Q: What surface of the target does the binder cover?

A: A mostly helical patch on a bacterial Zn(II)-responsive transcriptional regulator, where aromatic and aliphatic side chains lie among charged ones. The binder is a 77-residue minibinder that meets it with its second and third helices. All the structures and outcomes here are computed by a model, and none is measured in a lab.

Q: These are the starting sequences.

Target: MYRIGELAKACGVKADTLRFYEKNGLISPGIRNESGYRLYGEQDKRRLEFIIRAKSVGFSLADIGELLDLDTNKAKVTCQEVKAVADTKLEQVEQKIVELTRFRDNLRELSNICCGGPRSAEHCAILETLESGAPSRHEHHDHEH

Binder: GLENLSEEEAVELMLEMLEELKEELKEKARETGDSEVVKEFEEMKEEMINDYQFNGNEEEFLLMFKFIMDEYMEFLE

Structure prediction before any mutation:
């Protein structure tokens, strides 16, 4: 049996982190002994270790709650059902990568329409593009040799 | 409605509130000689920010924010 500090230390986390998970239902409340201390067992340790590994992969608390429920019932669920949770998360991450890639590409294009010279910002192609939503009308016709 | 802030505005406000709490914790730590509370606060705050960067879940960020505020506001008495 572990007290909260012993369990947290055994799993390499802060006691406050363990209390946070408990408050959010990922860890069952410890059983109080006659002295009023909360005590945790080996099952609680395995559950905390599971949570820590899932966090390190990038799962949210909601994802972890779902994974913990599936793990508790693994004799009744298929591997396909467990994989579906991971695949949903992967799709979310893939979509964020696509969005960030588009943002990067747009910012690169915006940066490229301006020479970065000492002229007044009143004529800045970057600001004109953001104000109007259209490409600068100097983009292809105002080159110097 | 109870909340009229955008998610980004709400996240920024919560981070500002945590910075204010940090400064109060630093003052209290100087009075009591207990500097570990500020370190613990920073570590929990960093964990909250890192989790948000990975999962983008505003509800989880809010839950962690409320937890941190509750735990460390009591230190100030």

How do they fit together?

A: From the binder's third helix, L63, M64 and F67 rest against the target's F20. Binder E60 lies by target K55, S60 and L61, while binder D70 pairs with target K23 and binder Y72 hydrogen-bonds to target D16. From the second helix, E43, E47 and D51 meet the target's K14, T17 and K55, respectively. Each round edits the running best, for now this starting design, and is compared with it.

Q: What happens with F67M, in the binder's third helix?

A: The binder is less likely to bind, by the model. F67 lies against the target's R19, F20 and K23, and with methionine there the model cannot place the binder with confidence. Methionine is hydrophobic but flexible, so the loss may be that of a flat, rigid ring, which suits both another ring and the long stems of arginine and lysine.

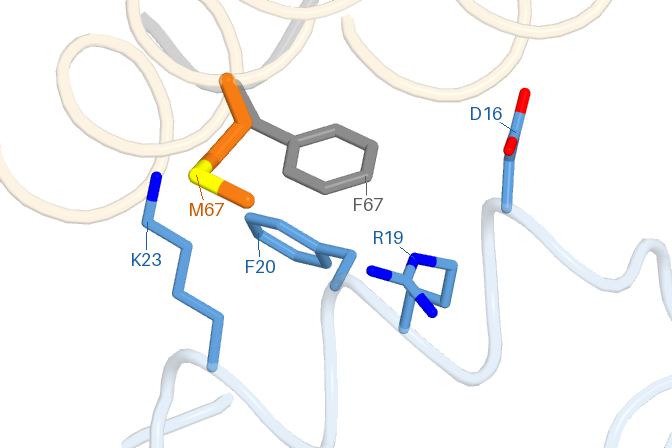
F67M is overlaid on the earlier pose near target D16, R19, F20 and K23, with the old side chain gray, the new one orange and target residues blue. These views use one predicted model apiece and draw its polar contacts as dashes; the description keeps to bonds found in a majority of the models.

Q: And F67D at the same position?

A: The model rates binding as less likely, and gives no dependable pose. Aspartate could in principle pair with the target's R19 or K23, but it is short and offers little to target F20. Opposite charge apparently cannot replace the ring's packing.

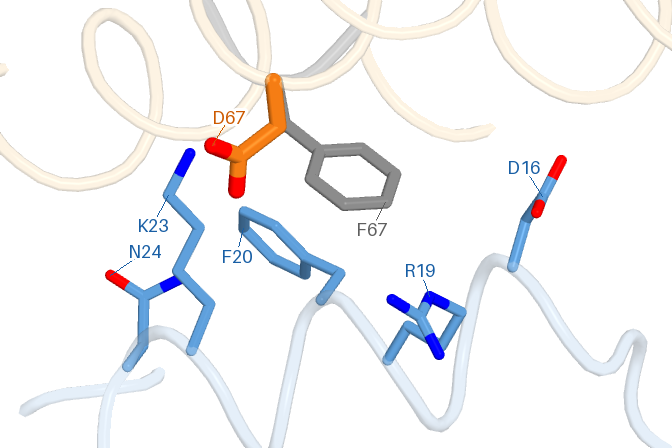
F67D is overlaid on the earlier pose beside target R19, F20 and K23.

Q: What about E60K, earlier in that helix?

A: This variant is less likely to bind, by the model. Binder E60 forms a salt bridge with target K55, touches target S60 and L61, and hydrogen-bonds to the backbone of L61. With lysine, the binder's placement becomes uncertain. Lysine cannot accept a hydrogen bond from a backbone amide and would bring positive charge near target K55, and either could contribute.

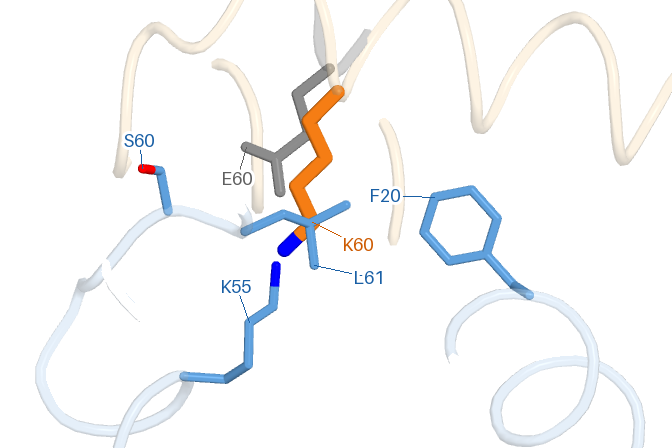
E60K is overlaid on the earlier pose near target K55, S60 and L61.

Q: How does N57K fare, in the loop between those helices?

A: Predicted binding becomes less likely. Binder N57 only grazes target S60, yet the lysine variant has no reliable pose. So faint a contact does not explain the result, though added positive charge may be unwelcome near the target's lysines.

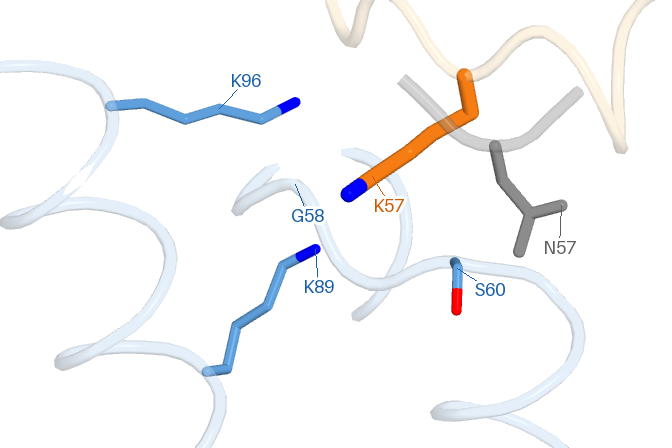
N57K is shown with target G58, S60, K89 and K96.

Q: What does E60V do?

A: It makes the design less likely to bind, according to the model, which settles on no trustworthy arrangement. Valine can form neither the salt bridge to target K55 nor the side-chain hydrogen bond to the target's L61 backbone. Its branching next to the main chain also tends to suit helices poorly.

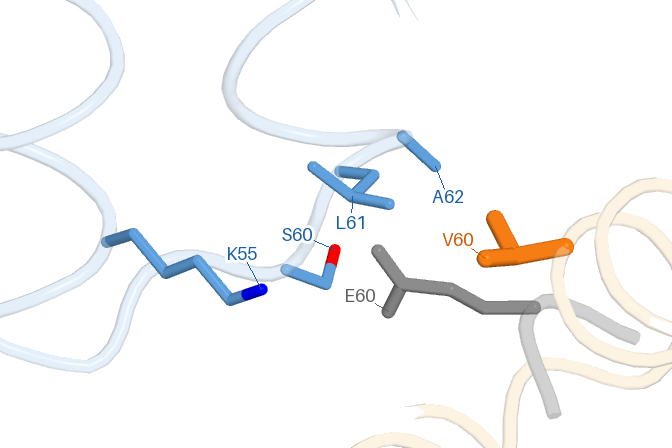
E60V is shown with target K55, S60, L61 and A62.

Q: And E60L?

A: Again the model finds binding less likely and the pose uncertain. Leucine is comfortable in helices and could plausibly pack on target L61, so valine's shape is probably not the whole story. The common thread among the replacements so far is the loss of the carboxylate.

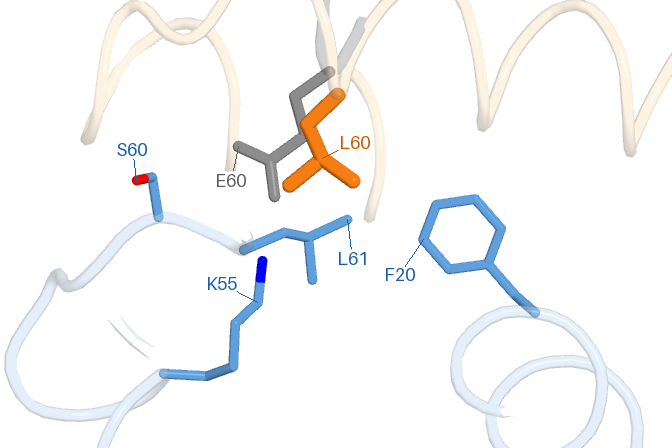
E60L is overlaid on the earlier pose near target F20, K55, S60 and L61.

Q: What comes of M64Y, in the third helix?

A: The design is far more likely to bind, by the model, and becomes the running best. Tyrosine packs against target F20, as methionine does, and elsewhere binder E43 now lies against target K14. The partner at position 64 is unchanged, so the contacts alone do not account for so large a gain. A reasonable inference is that a broad, rigid ring fits F20 better than a flexible chain.

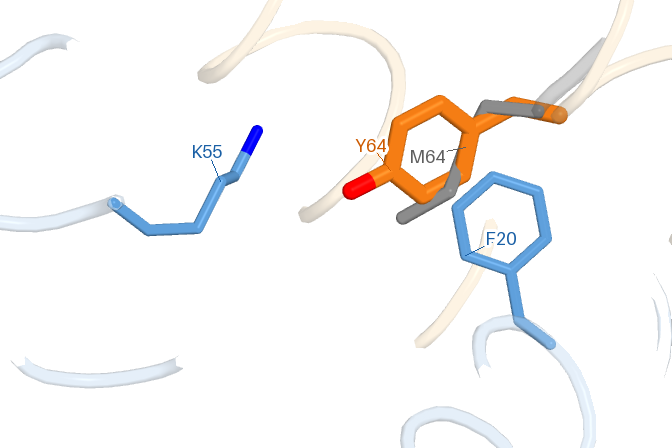
M64Y is shown with target F20 and K55.

Q: With Y64 carried forward, what does E60D do?

A: Binding is more likely in the prediction, and this is the new running best. Aspartate keeps the contacts with target S60 and L61 and the hydrogen bond to the L61 backbone, but gives up the salt bridge to target K55. Elsewhere, binder F54 settles against target S56, binder L63 reaches target L61, and binder N55 recovers the starting design's backbone hydrogen bond to target K96.

The shorter side chain may draw the binder closer while holding the same backbone site. That suggests the carboxylate matters more for this hydrogen bond than for the salt bridge.

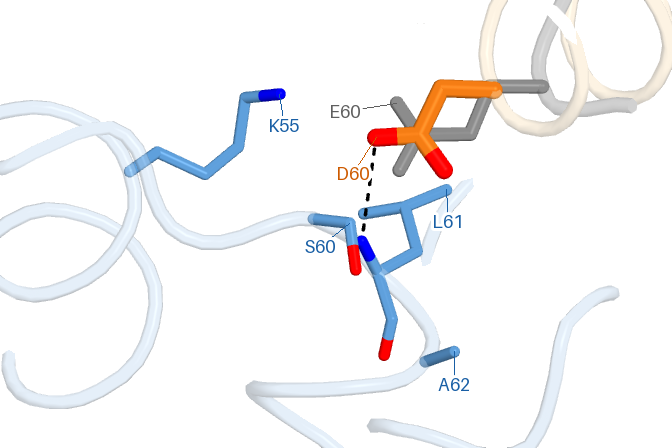
E60D is shown with target K55, S60, L61 and A62.

Q: The running best now has Y64 and D60. What about E71K, late in the third helix?

A: By the model, it is less likely to bind. In the running best, binder E71 forms salt bridges with target R19 and K23. Lysine pairs with target D16 instead, but loses those bridges and puts its positive charge close to R19. The trade seems a poor one, so E71 stays.

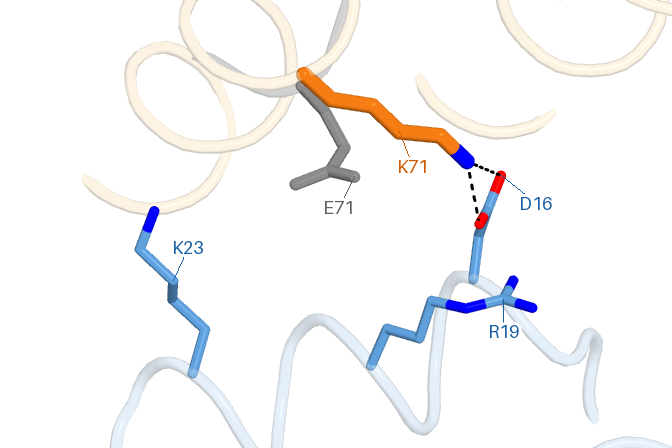
E71K is shown with target D16, R19 and K23.

Q: How does F67Y compare?

A: It is about as likely to bind, by the model. Tyrosine keeps the packing on target R19, F20 and K23, and also touches and hydrogen-bonds to target D16. Binder M44 gains contact with target T17, binder D60 pairs with target K55, and binder E40 no longer sits close to the like-charged target D16. Against that, binder E71 loses its bridge to target R19.

These shifts bring no net gain, and F67 stays. The retained ring probably explains why this replacement is tolerated.

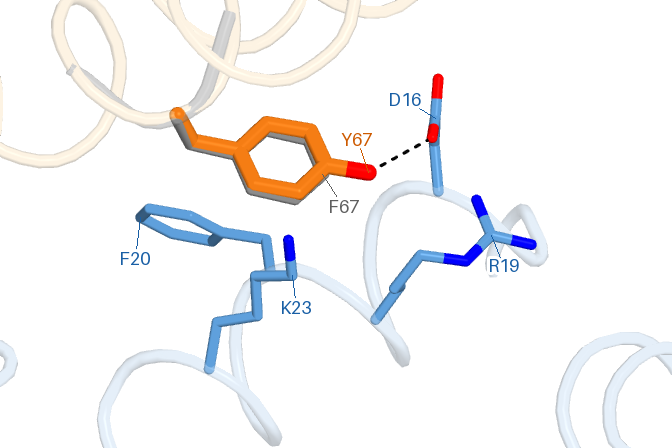
F67Y is shown with target D16, R19, F20 and K23.

Q: And N55V, at the end of the binder's second helix?

A: The predicted chance of binding is essentially unchanged. The hydrogen bond to target K96 survives, as one made through the backbone can. Valine adds packing on target G58 and S60, while binder L63 loses touch with target L61. The changes may offset each other, and the running best keeps N55.

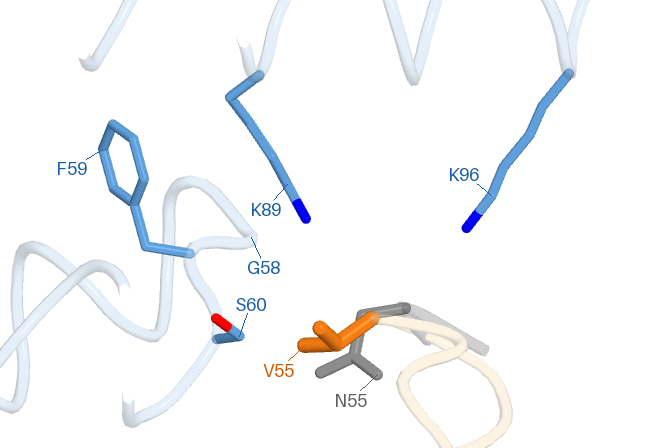
N55V is shown with target G58, S60 and K96.

Q: What happens with D60T?

A: The binder becomes far less likely to bind, by the model. Binder D60 holds the target's L61 backbone and packs at target S60 and L61, whereas the threonine variant has no credible pose. Threonine is small and polar, but its neutral hydroxyl apparently cannot stand in for a carboxylate.

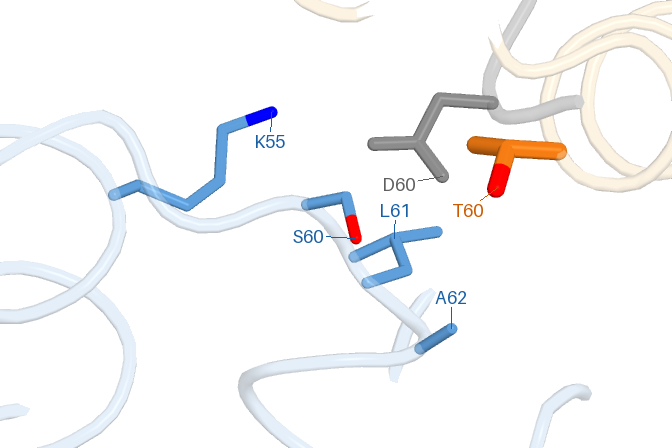
D60T is shown with target K55, S60, L61 and A62.

Q: What is the effect of F67A?

A: The model makes binding far less likely, and cannot position the binder reliably. Alanine suits a helix, but its methyl group cannot span target R19, F20 and K23 as phenylalanine does. Even with Y64 on target F20, a ring at binder position 67 seems necessary.

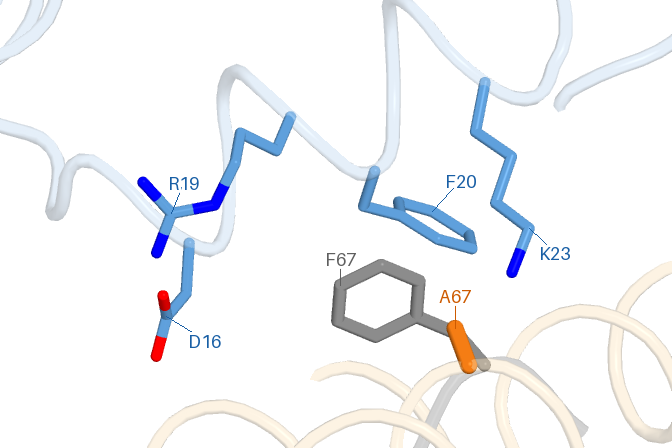
F67A is shown with target D16, R19, F20 and K23.

Q: What about E47P, in the middle of the second helix?

A: This design is far less likely to bind in the model's view. Binder E47 packs on target T17 and hydrogen-bonds to it, and with proline no convincing pose emerges. Proline removes the glutamate's hydrogen bond and, lacking an amide hydrogen, tends to break helices. This edit cannot separate the lost contact from damage to the fold.

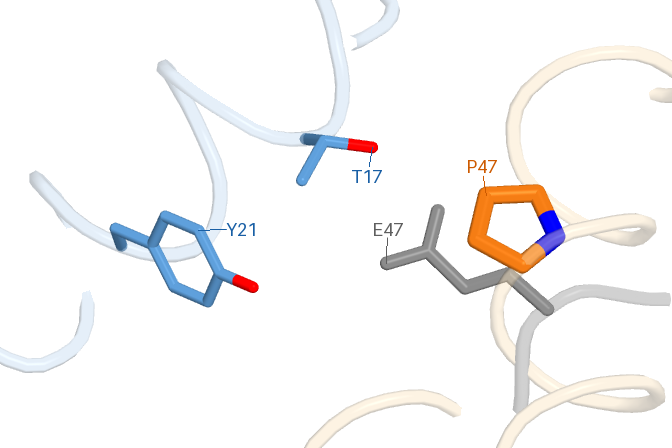
E47P is shown with target T17 and Y21.

Q: How does N55D turn out?

A: It lowers the modelled likelihood of binding. The backbone hydrogen bond to target K96 remains, but no salt bridge forms, and binder F54 loses its packing on target S56. Since neutral asparagine and valine both serve here, the charge may shift the end of the helix unfavorably without finding a partner.

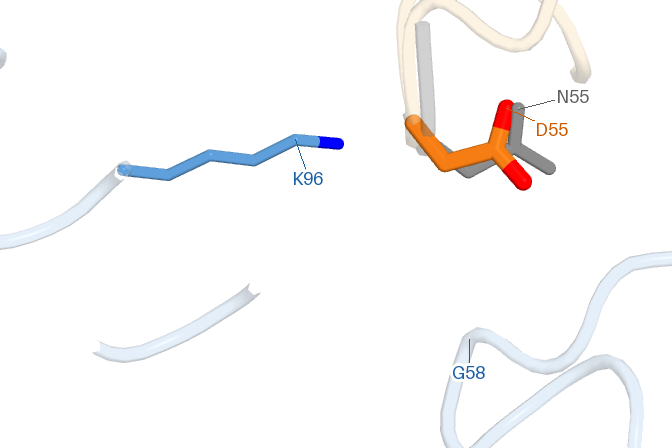
N55D is shown with target G58 and K96.

Q: And E43N, in the second helix?

A: By the model, binding is neither more nor less likely. Binder E43 packs against target K14 and forms a salt bridge with it, while asparagine only brushes it. Binder M44 gains contact with target T17, and binder E71 loses its bridge to target K23. The K14 pairing looks dispensable, perhaps because exposed charges are already well solvated. The edit is not kept.

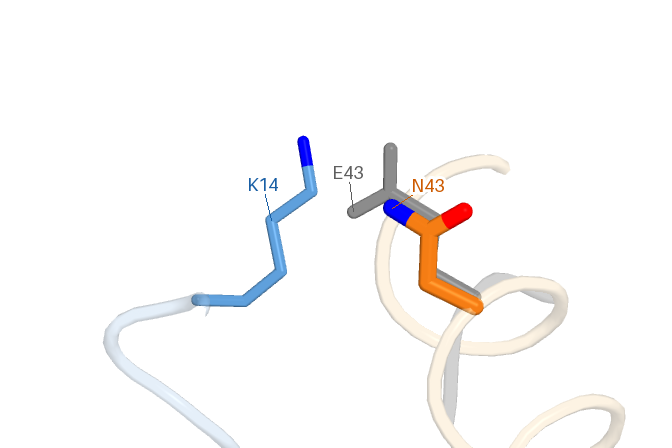
E43N is shown with target K14.

Q: Which design is best overall?

A: The one carrying M64Y and E60D. By the model, it is far more likely to bind than the start, and its interface is predicted with confidence.

Final binder: GLENLSEEEAVELMLEMLEELKEELKEKARETGDSEVVKEFEEMKEEMINDYQFNGNEEDFLLYFKFIMDEYMEFLE

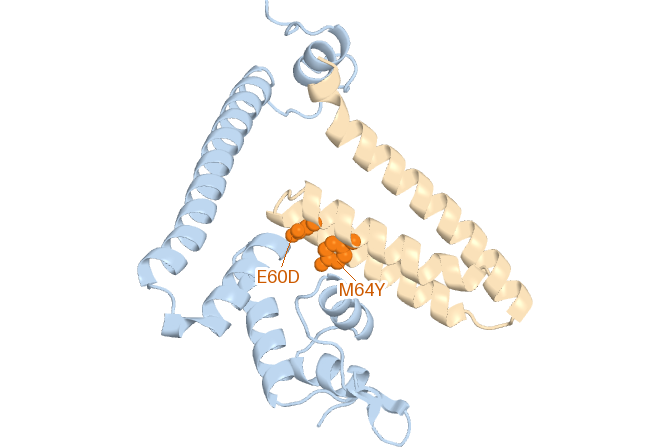
The whole final complex is shown with the target pale blue, the binder pale orange and the side chains that differ from the start as orange spheres.

Q: What does this target want from a binder?

A: The predictions favor aromatic rings around the target's F20: tyrosine at binder position 64, and phenylalanine or tyrosine at 67, where the ring also covers target R19 and K23. They favor a carboxylate at binder position 60 to meet the target's L61 backbone, with aspartate ahead of glutamate. Glutamate is preferred over lysine at 71, facing target R19 and K23, and over proline at 47, beside target T17. There is more freedom at binder position 43, which accepts asparagine, and at 55, which accepts valine.

The predictions argue against non-aromatic side chains at 67, losing the acid at 60, lysine at 57, 60 or 71, aspartate at 55, and proline within the second helix.